# Editing a minibinder against a pineapple jacalin-type lectin

The target is a jacalin-type lectin domain-containing protein from pineapple, Ananas comosus.

Target sequence: MGVVKEGPWGGDKEGKPFDTKTVGWILGFEVWYDDYITGIRFNYKQDGFEIWTPVQISRRLTGIRVTVDSKDNLTVVRSLTLVAGPNISYGPYGSSGAGNSFSANGTNIVGFFGRSSTELINAIGIYINT

Starting binder, 79 residues: LRKKRYRVQVQFYGFPTEEQYEKAKEELLERYADSAEEIIEGENFVKVTVNVNGVRYIYILFFDGDGFFFSDVVEEEIQ

Folding the sequences together gives this model.
């Protein structure tokens, strides 16, 4: 019961750590990619006020699927899918390959952590309510 | 050949009531009935894809068993 960390999946040495911690509302995200995930940005509720209408309700990422592969002798995130419901997902972004697959599911994702470099996402994990 | 790169941006919204969700669904389908690249309707979701000048806009409305939601997806090739 409560929030748990799942992952990170990917490399454990290269790149710099990032960590949103647990957040109240995930409002959206951006992903940059070619055959690999090259960047990711998360948008979550700012202190003080809602910045757009209609109403934002952050209840909607329930899982993640990740493939991990090698690039230039580094272990990195190759593809990313974020799951919103049984029939609703975003992605896969990047290119699915023969690399190792990982997933986690729960009630809702409340944060992200991992490692990133200038060119690649080396590892990604989630804070998730079970 | 040059390796293509992409960016996707996703934003999430919710509806306070089923009535507002159903109205939004009706308006989305009416607005894009003749111009959408793809319209997919499921039991608990609608997905509308529109391509404008090479940028793909994807509108997804869905009920997840508990709440009524909308996501606004923009996909584009970048340099």
């Amino acid at each position: 019961m409560g929030v748990v960390k799942e992952g990170p999946w990917g490399g454990d040495k290269e790149g710099k750590p990032f960590d949103t911690k647990t957040v109240g509302w995930i409002l959206g995200f951006e992903v940059w990619y070619d055959d690999y995930i090259t960047g990711i940005r998360f948008n979550y509720k700012q202190d003080g006020f809602e910045i757009w209408t209609p109403v934002q309700i952050s209840r909607r990422l329930t899982g993640i699927r990740v493939t991990v592969d090698s690039k230039d002798n580094l272990t990195v995130v190759r593809s990313l899918t974020l799951v919103a419901g049984p029939n609703i997902s975003y992605g896969p972004y990047g290119s699915s390959g023969a690399g190792n697959s990982f997933s986690a599911n729960g009630t809702n994702i409340v944060g992200f952590f991992g490692r990133s470099s200038t060119e690649l996402i080396n590892a990604i994990g989630i804070y998730i309510n079970t | 050949l040059r390796k293509k790169r992409y960016r996707v941006q996703v934003q999430f919204y919710g509806f306070p009531t089923e009535e507002q969700y159903e109205k939004a669904k009706e308006e989305l389908l009416e607005r894009y009935a003749d111009s959408a690249e793809e319209i997919i309707e499921g039991e608990n979701f609608v997905k509308v894809t529109v391509n404008v000048n090479g940028v793909r806009y994807i509108y997804i409305l869905f009920f997840d068993g508990d709440g009524f939601f909308f996501s606004d997806v923009v996909e584009e090739e970048i340099q």

The site centres on target strand L27–Y33, which pairs backbone to backbone with the binder's first strand. Later binder strands reach target I88, Y90 and the loop around R59 and R60. Every structure and binding outcome here is computed rather than measured.

Step 1. The edit is F12L in strand 1 of the starting design, our first lead. F12 lies against target I26, L27, G28, F29, L61 and Y90, with a backbone hydrogen bond to L27. The predicted interface is better, and the edit is kept. Leucine preserves that bond, gives up target I26 and F29, and reaches R59. A smaller, flexible hydrophobe may fit more easily beside the paired strands.

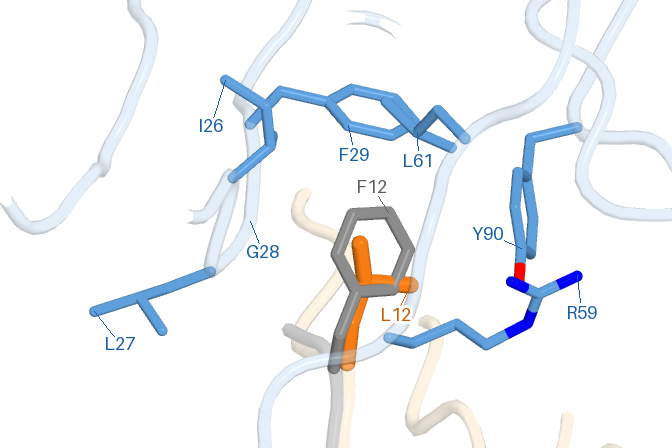
F12L among target I26–F29, R59, L61 and Y90, with the old side chain gray, the new one orange and target residues blue. Here and below, any dashes link polar atoms that lie close in one sampled model; a bond that most other predictions lack is treated as absent in the text.

Step 2. The edits are Q11E, F45Y and F62W. Q11 grazes target L27 and G28, F45 in strand 3 touches target I88, and F62 in strand 4 touches target A84 and I88. With these in place, the binder is predicted to outperform the current lead, and all three carry forward. Their partners stay the same, while binder F69 shifts from target R59 to R60, binder I60 leaves I88, and binder G14 loses a backbone bond to target I57. Larger aromatics may cover the hydrophobic patch better, but no single edit can take credit.

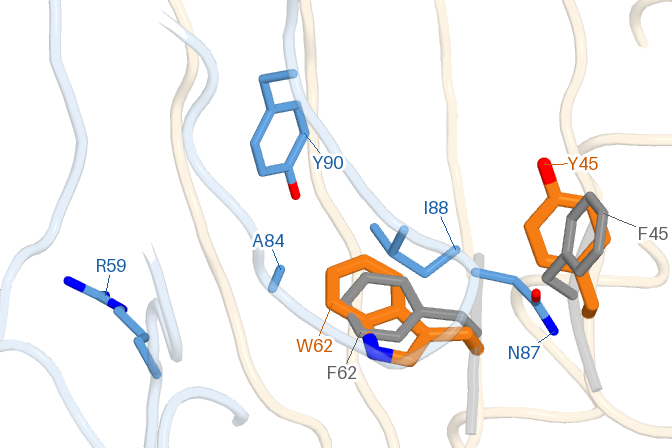
F62W and F45Y near target A84, N87 and I88.

Step 3. The edit is R7H in strand 1, where arginine forms a salt bridge with target E30 and rests on W32. Predicted binding worsens sharply, so the lead stays. Histidine touches both partners, with a hydrogen bond replacing the bridge, and binder D64 and D66 lose their bridges to target R60. The cost may reflect these combined losses in this background more than histidine's local fit.

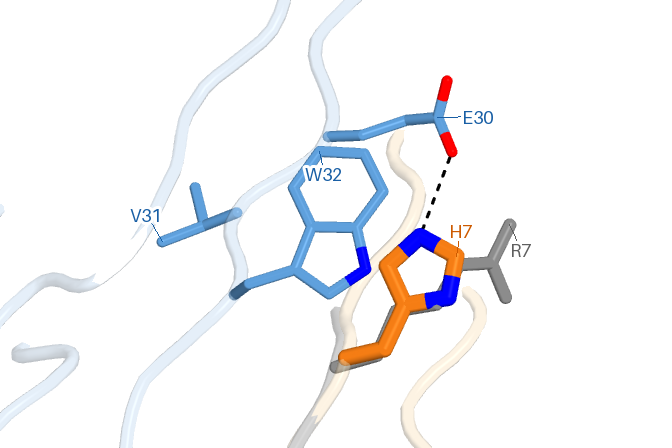
R7H beside target E30, V31 and W32.

Step 4. The binder is changed by Q9R, G14E and Y45F. Q9 touches target E30, G14 skims target I57–R59, and Y45 meets target I88. What follows is a predicted impairment, and the edits are dropped. R9 touches E30 without a salt bridge, E14 only brushes target V55–S58, and F45 stays on I88, joined by binder I60. These contacts do not explain the decline.

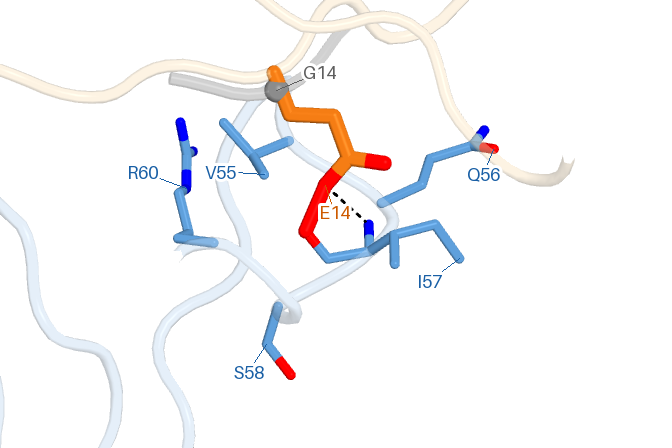
G14E beside target V55–S58 and R60.

Step 5. The edit is Y6M in strand 1, where tyrosine lies against target Y33 and shares a backbone hydrogen bond with it. Once it is introduced, the modelled binder is neither clearly tighter nor weaker, and the lead is unchanged. Methionine keeps both interactions, binder E75 gains a hydrogen bond to Y33, and binder L12 touches target G28. The ring appears dispensable here, perhaps because the backbone does much of the work.

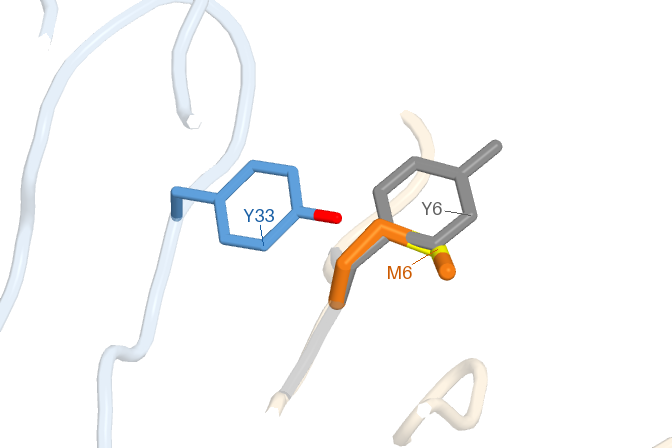
Y6M next to target Y33.

Step 6. The edits are L1H, R7H and V73T. L1 has no stable target partner, R7 engages target E30 and W32, and V73 in strand 5 sits on target Y90. Predicted affinity roughly matches the current lead, which stays. H1 remains free, H7 hydrogen-bonds to E30 and touches W32, and T73 scarcely reaches Y90. Binder I60 and E75 gain contacts with target I88 and Y33, respectively. Set against step 3, this suggests that the effect of H7 depends on the surrounding sequence.

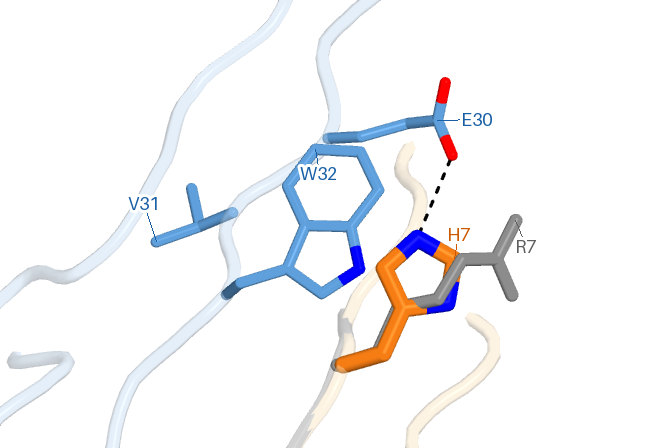
R7H with target E30, V31 and W32.

Step 7. The edit is F15V, at a loop residue with no lasting target contact. The computed interface is far worse than the current lead's, and the edit is discarded. The variant has no reliable placement on the target. Phenylalanine may support the binder's own fold just after strand 1, though interface contacts cannot establish this.

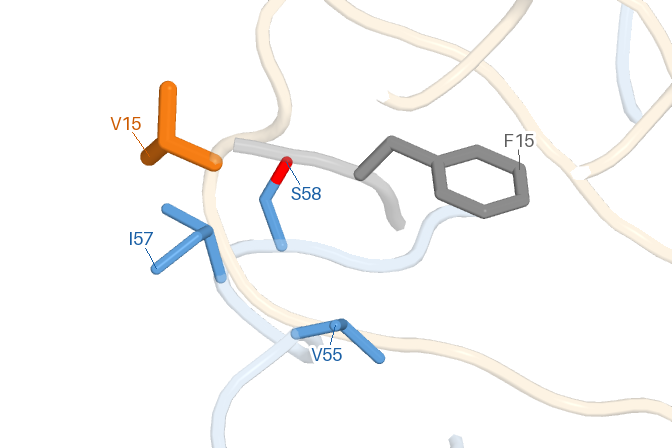
F15V laid onto the lead's pose, near target V55, I57 and S58.

Step 8. The edits are R7W, F15N and D64Q. R7 bridges to target E30 and touches W32, F15 has no steady partner, and D64 in strand 4 bridges to target R60. With these in place, the binder is predicted to underperform badly, and the lead stands. No dependable complex emerges. Removing two salt bridges and altering F15 could each contribute.

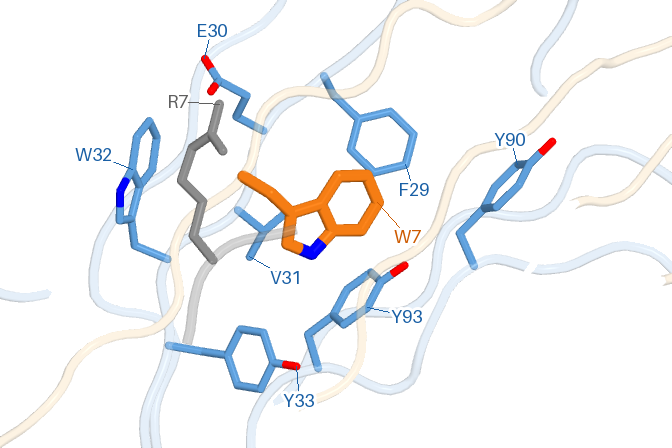
R7W overlaid on the lead's pose, with target F29–Y33, Y90 and Y93.

Step 9. The edits are Y6I, R7F and V73Y. The old residues contact target Y33, the E30/W32 pair and Y90, respectively. Modelled binding worsens greatly, and none is kept. The pose is too uncertain to read. Phenylalanine cannot hydrogen-bond to E30, and tyrosine might crowd Y90, but the effects cannot be separated.

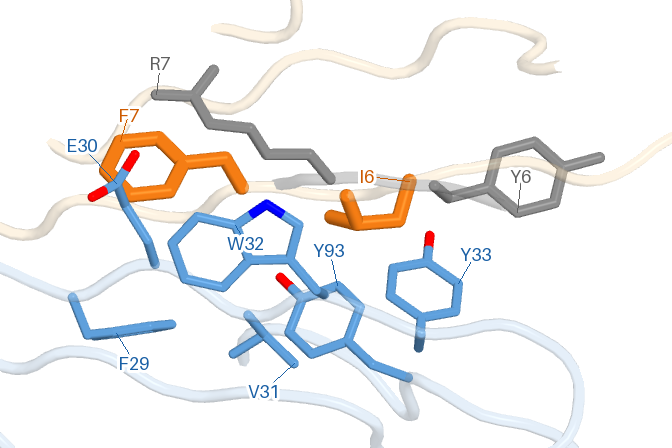
Y6I and R7F laid onto the lead's pose, beside target F29–Y33 and Y93.

Step 10. The binder is changed by Q9R, L12F and Y45F. Q9 touches target E30 and Y45 target I88, while L12 contacts target L27, R59, L61 and Y90. The predicted result is impaired binding, so the lead remains. R9 keeps E30, and F45 adds target N87. F12 regains target I26, G28 and F29 but loses packing and a hydrogen bond with R59. This agrees with step 1, although Q9R and Y45F, shared with step 4, may also be responsible.

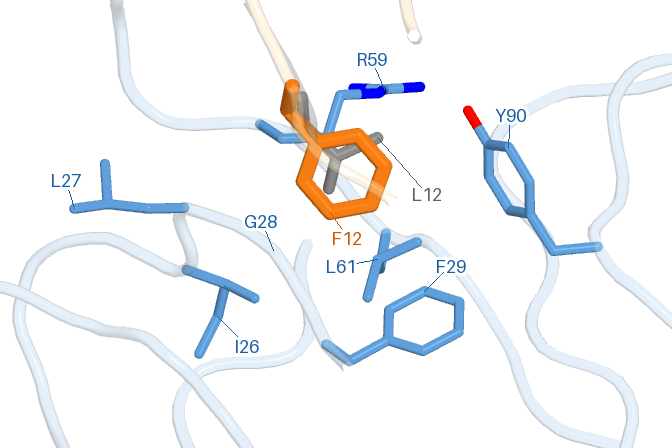
L12F among target I26–F29, R59, L61 and Y90.

Step 11. The edit is D66N, at a loop aspartate that forms a salt bridge with target R60. Once it is introduced, the design is expected to bind much more weakly, and it is set aside. Asparagine holds no steady contact, and the binder adopts a different pose. Since the side chains are similar in size, the negative charge may help orient the binder.

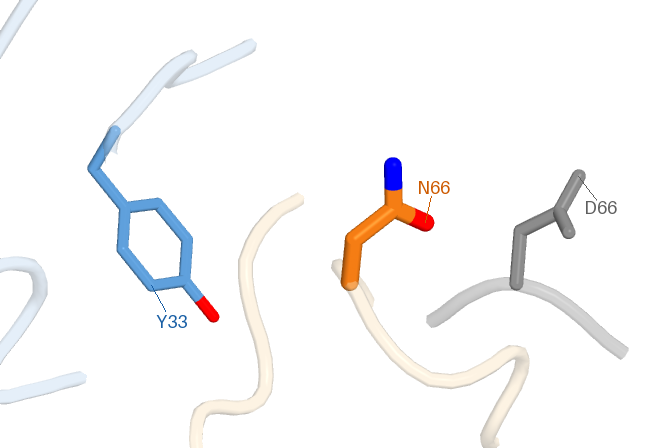
D66N with target Y33, the old binder laid onto the variant's pose.

Step 12. The edit is V10R, midway along strand 1. Valine bonds to target F29 through the backbone and nestles against F29 and Y90. Predicted affinity falls steeply, and V10 stays. No trustworthy pose is found, plausibly because a long, charged side chain suits this aromatic patch poorly.

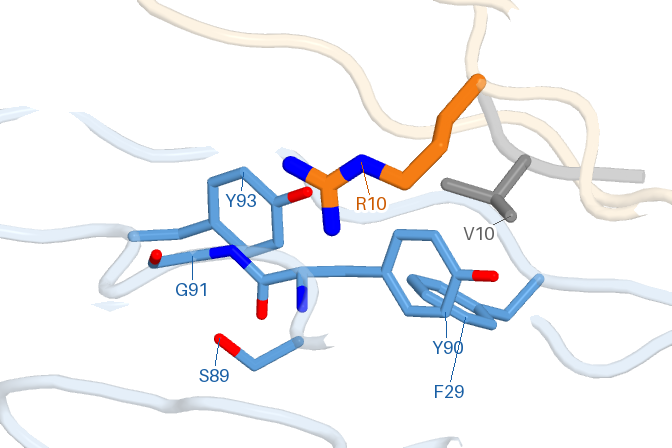
V10R overlaid on the lead's pose, near target F29, Y90 and Y93.

Step 13. The edits are R7I, L12Y and D66W. R7 and D66 bridge to target E30 and R60, and L12 sits among target L27, R59, L61 and Y90. The predicted interface is much worse than the current lead's, and the set is dropped. The binder's placement is unresolved. Lost charge pairs and added bulk at position 12 are both possible causes.

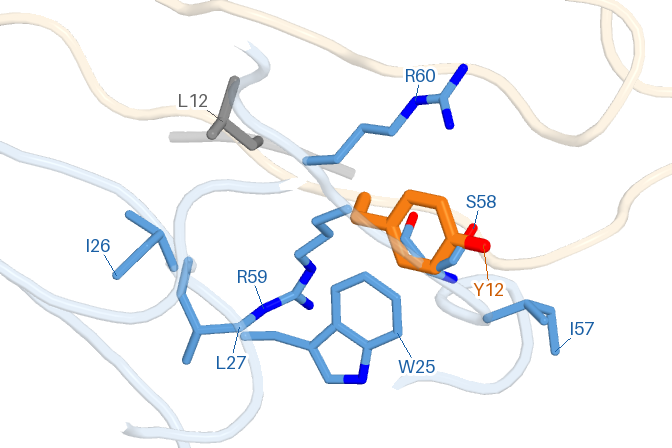
L12Y laid onto the lead's pose, with target W25–L27 and I57–R60.

Step 14. The edits are R7H, A33K and E76R. R7 engages target E30 and W32, while binder A33 in a loop and E76 in strand 5 have no stable target contact. With these in place, the binder is predicted to outperform the current lead and replaces it. H7 hydrogen-bonds to E30 and touches W32, and K33 and R76 stay unengaged. Binder Y45 gains target N87, I60 regains target I88, F69 moves from target R60 to R59, and D64 loses its bridge to R60. Because R7H alone was harmful, the two charge edits probably help indirectly, though the contacts do not show how.

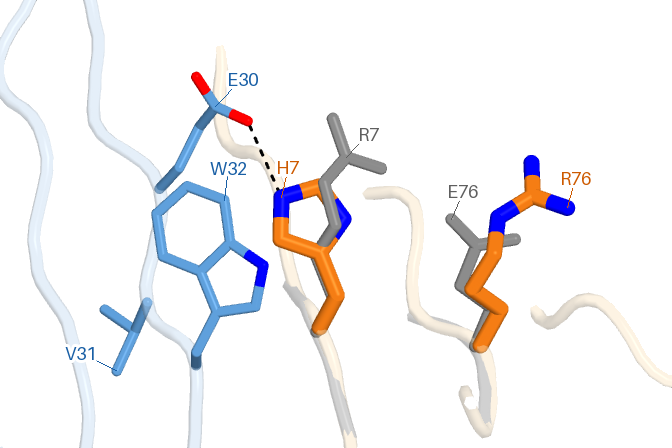
R7H and E76R, with target E30, V31 and W32.

Step 15. The edits are Y6F, L12V and D66R. Y6 touches target Y33, L12 touches target L27, L61 and Y90, and D66 now lacks a steady partner. Computed binding worsens markedly, and the lead is retained. F6 keeps Y33. V12 reaches target R59 but stops packing against L27 and L61, and R66 sits near the positively charged target R60. Repulsion and an underfilled hydrophobic site are plausible contributors.

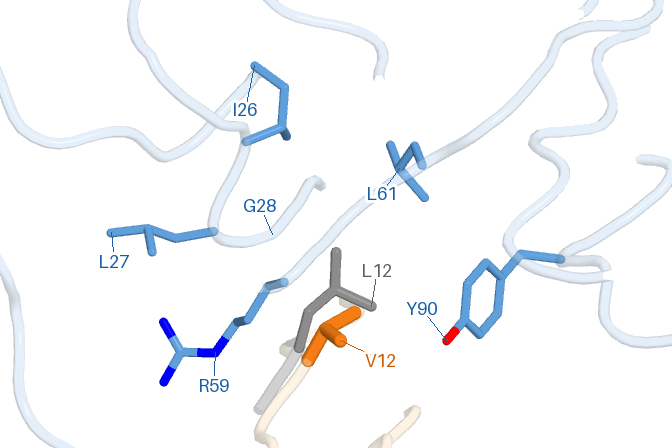
L12V among target I26–G28, R59, L61 and Y90.

Step 16. The binder is changed by three reversions, H7R, L12F and W62F. H7 contacts target E30 and W32, L12 target L27, L61 and Y90, and W62 target A84 and I88. A large predicted impairment follows, and none is adopted. R7 restores the E30 bridge, but F12 loses L61 while gaining other neighbours, and F62 trades A84 for target R59. Binder Y45 leaves target N87 and I60 leaves I88. Poorer coverage of that patch may outweigh the restored bridge.

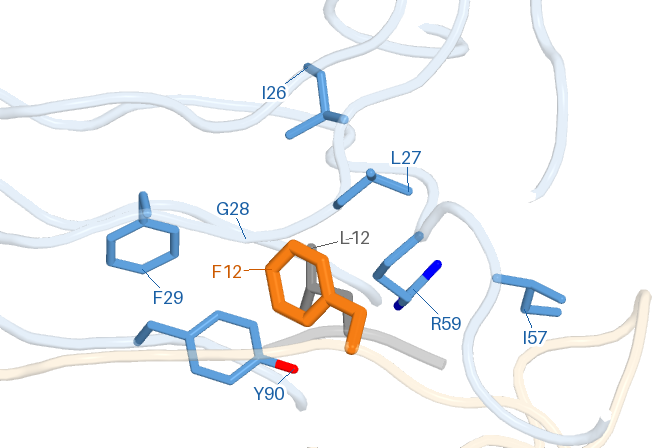
L12F beside target I26–F29, I57, R59 and Y90.

The best design comes from step 14 and carries R7H, Q11E, F12L, A33K, F45Y, F62W and E76R. Its predicted binding is far better than the starting design's, and its interface is modelled with confidence.

Final sequence: LRKKRYHVQVELYGFPTEEQYEKAKEELLERYKDSAEEIIEGENYVKVTVNVNGVRYIYILWFDGDGFFFSDVVEREIQ

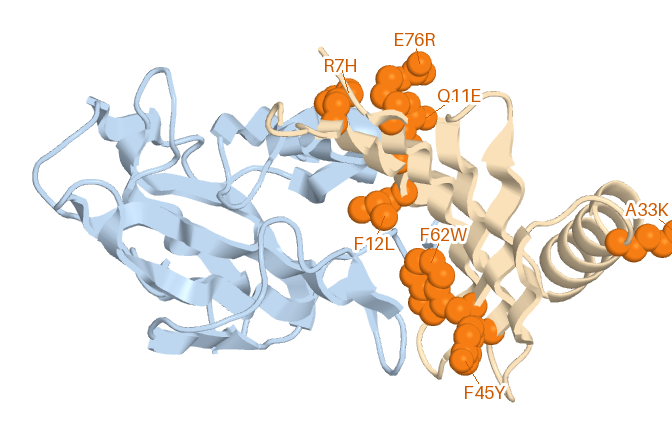
The whole final complex, with the target pale blue, the binder pale orange and side chains that differ from the start as orange spheres.

The predictions favor a binder strand whose positions 6, 8, 10 and 12 pair with the backbone of target Y33, V31, F29 and L27. Position 6 accepts tyrosine or methionine, valines at 8 and 10 meet hydrophobic partners, and leucine is preferred to phenylalanine at 12. Position 7 does best with a polar partner for target E30 that also lies on W32, either arginine or histidine depending on the rest of the sequence.

Beside that strand, the favored design covers target A84, N87 and I88 with Y45, I60 and W62, and target Y90 with S71 and V73. The predictions argue against arginine at binder position 10, shrinking F15 or removing the charge of D66, even though the last two residues make no steady target contact in the final model.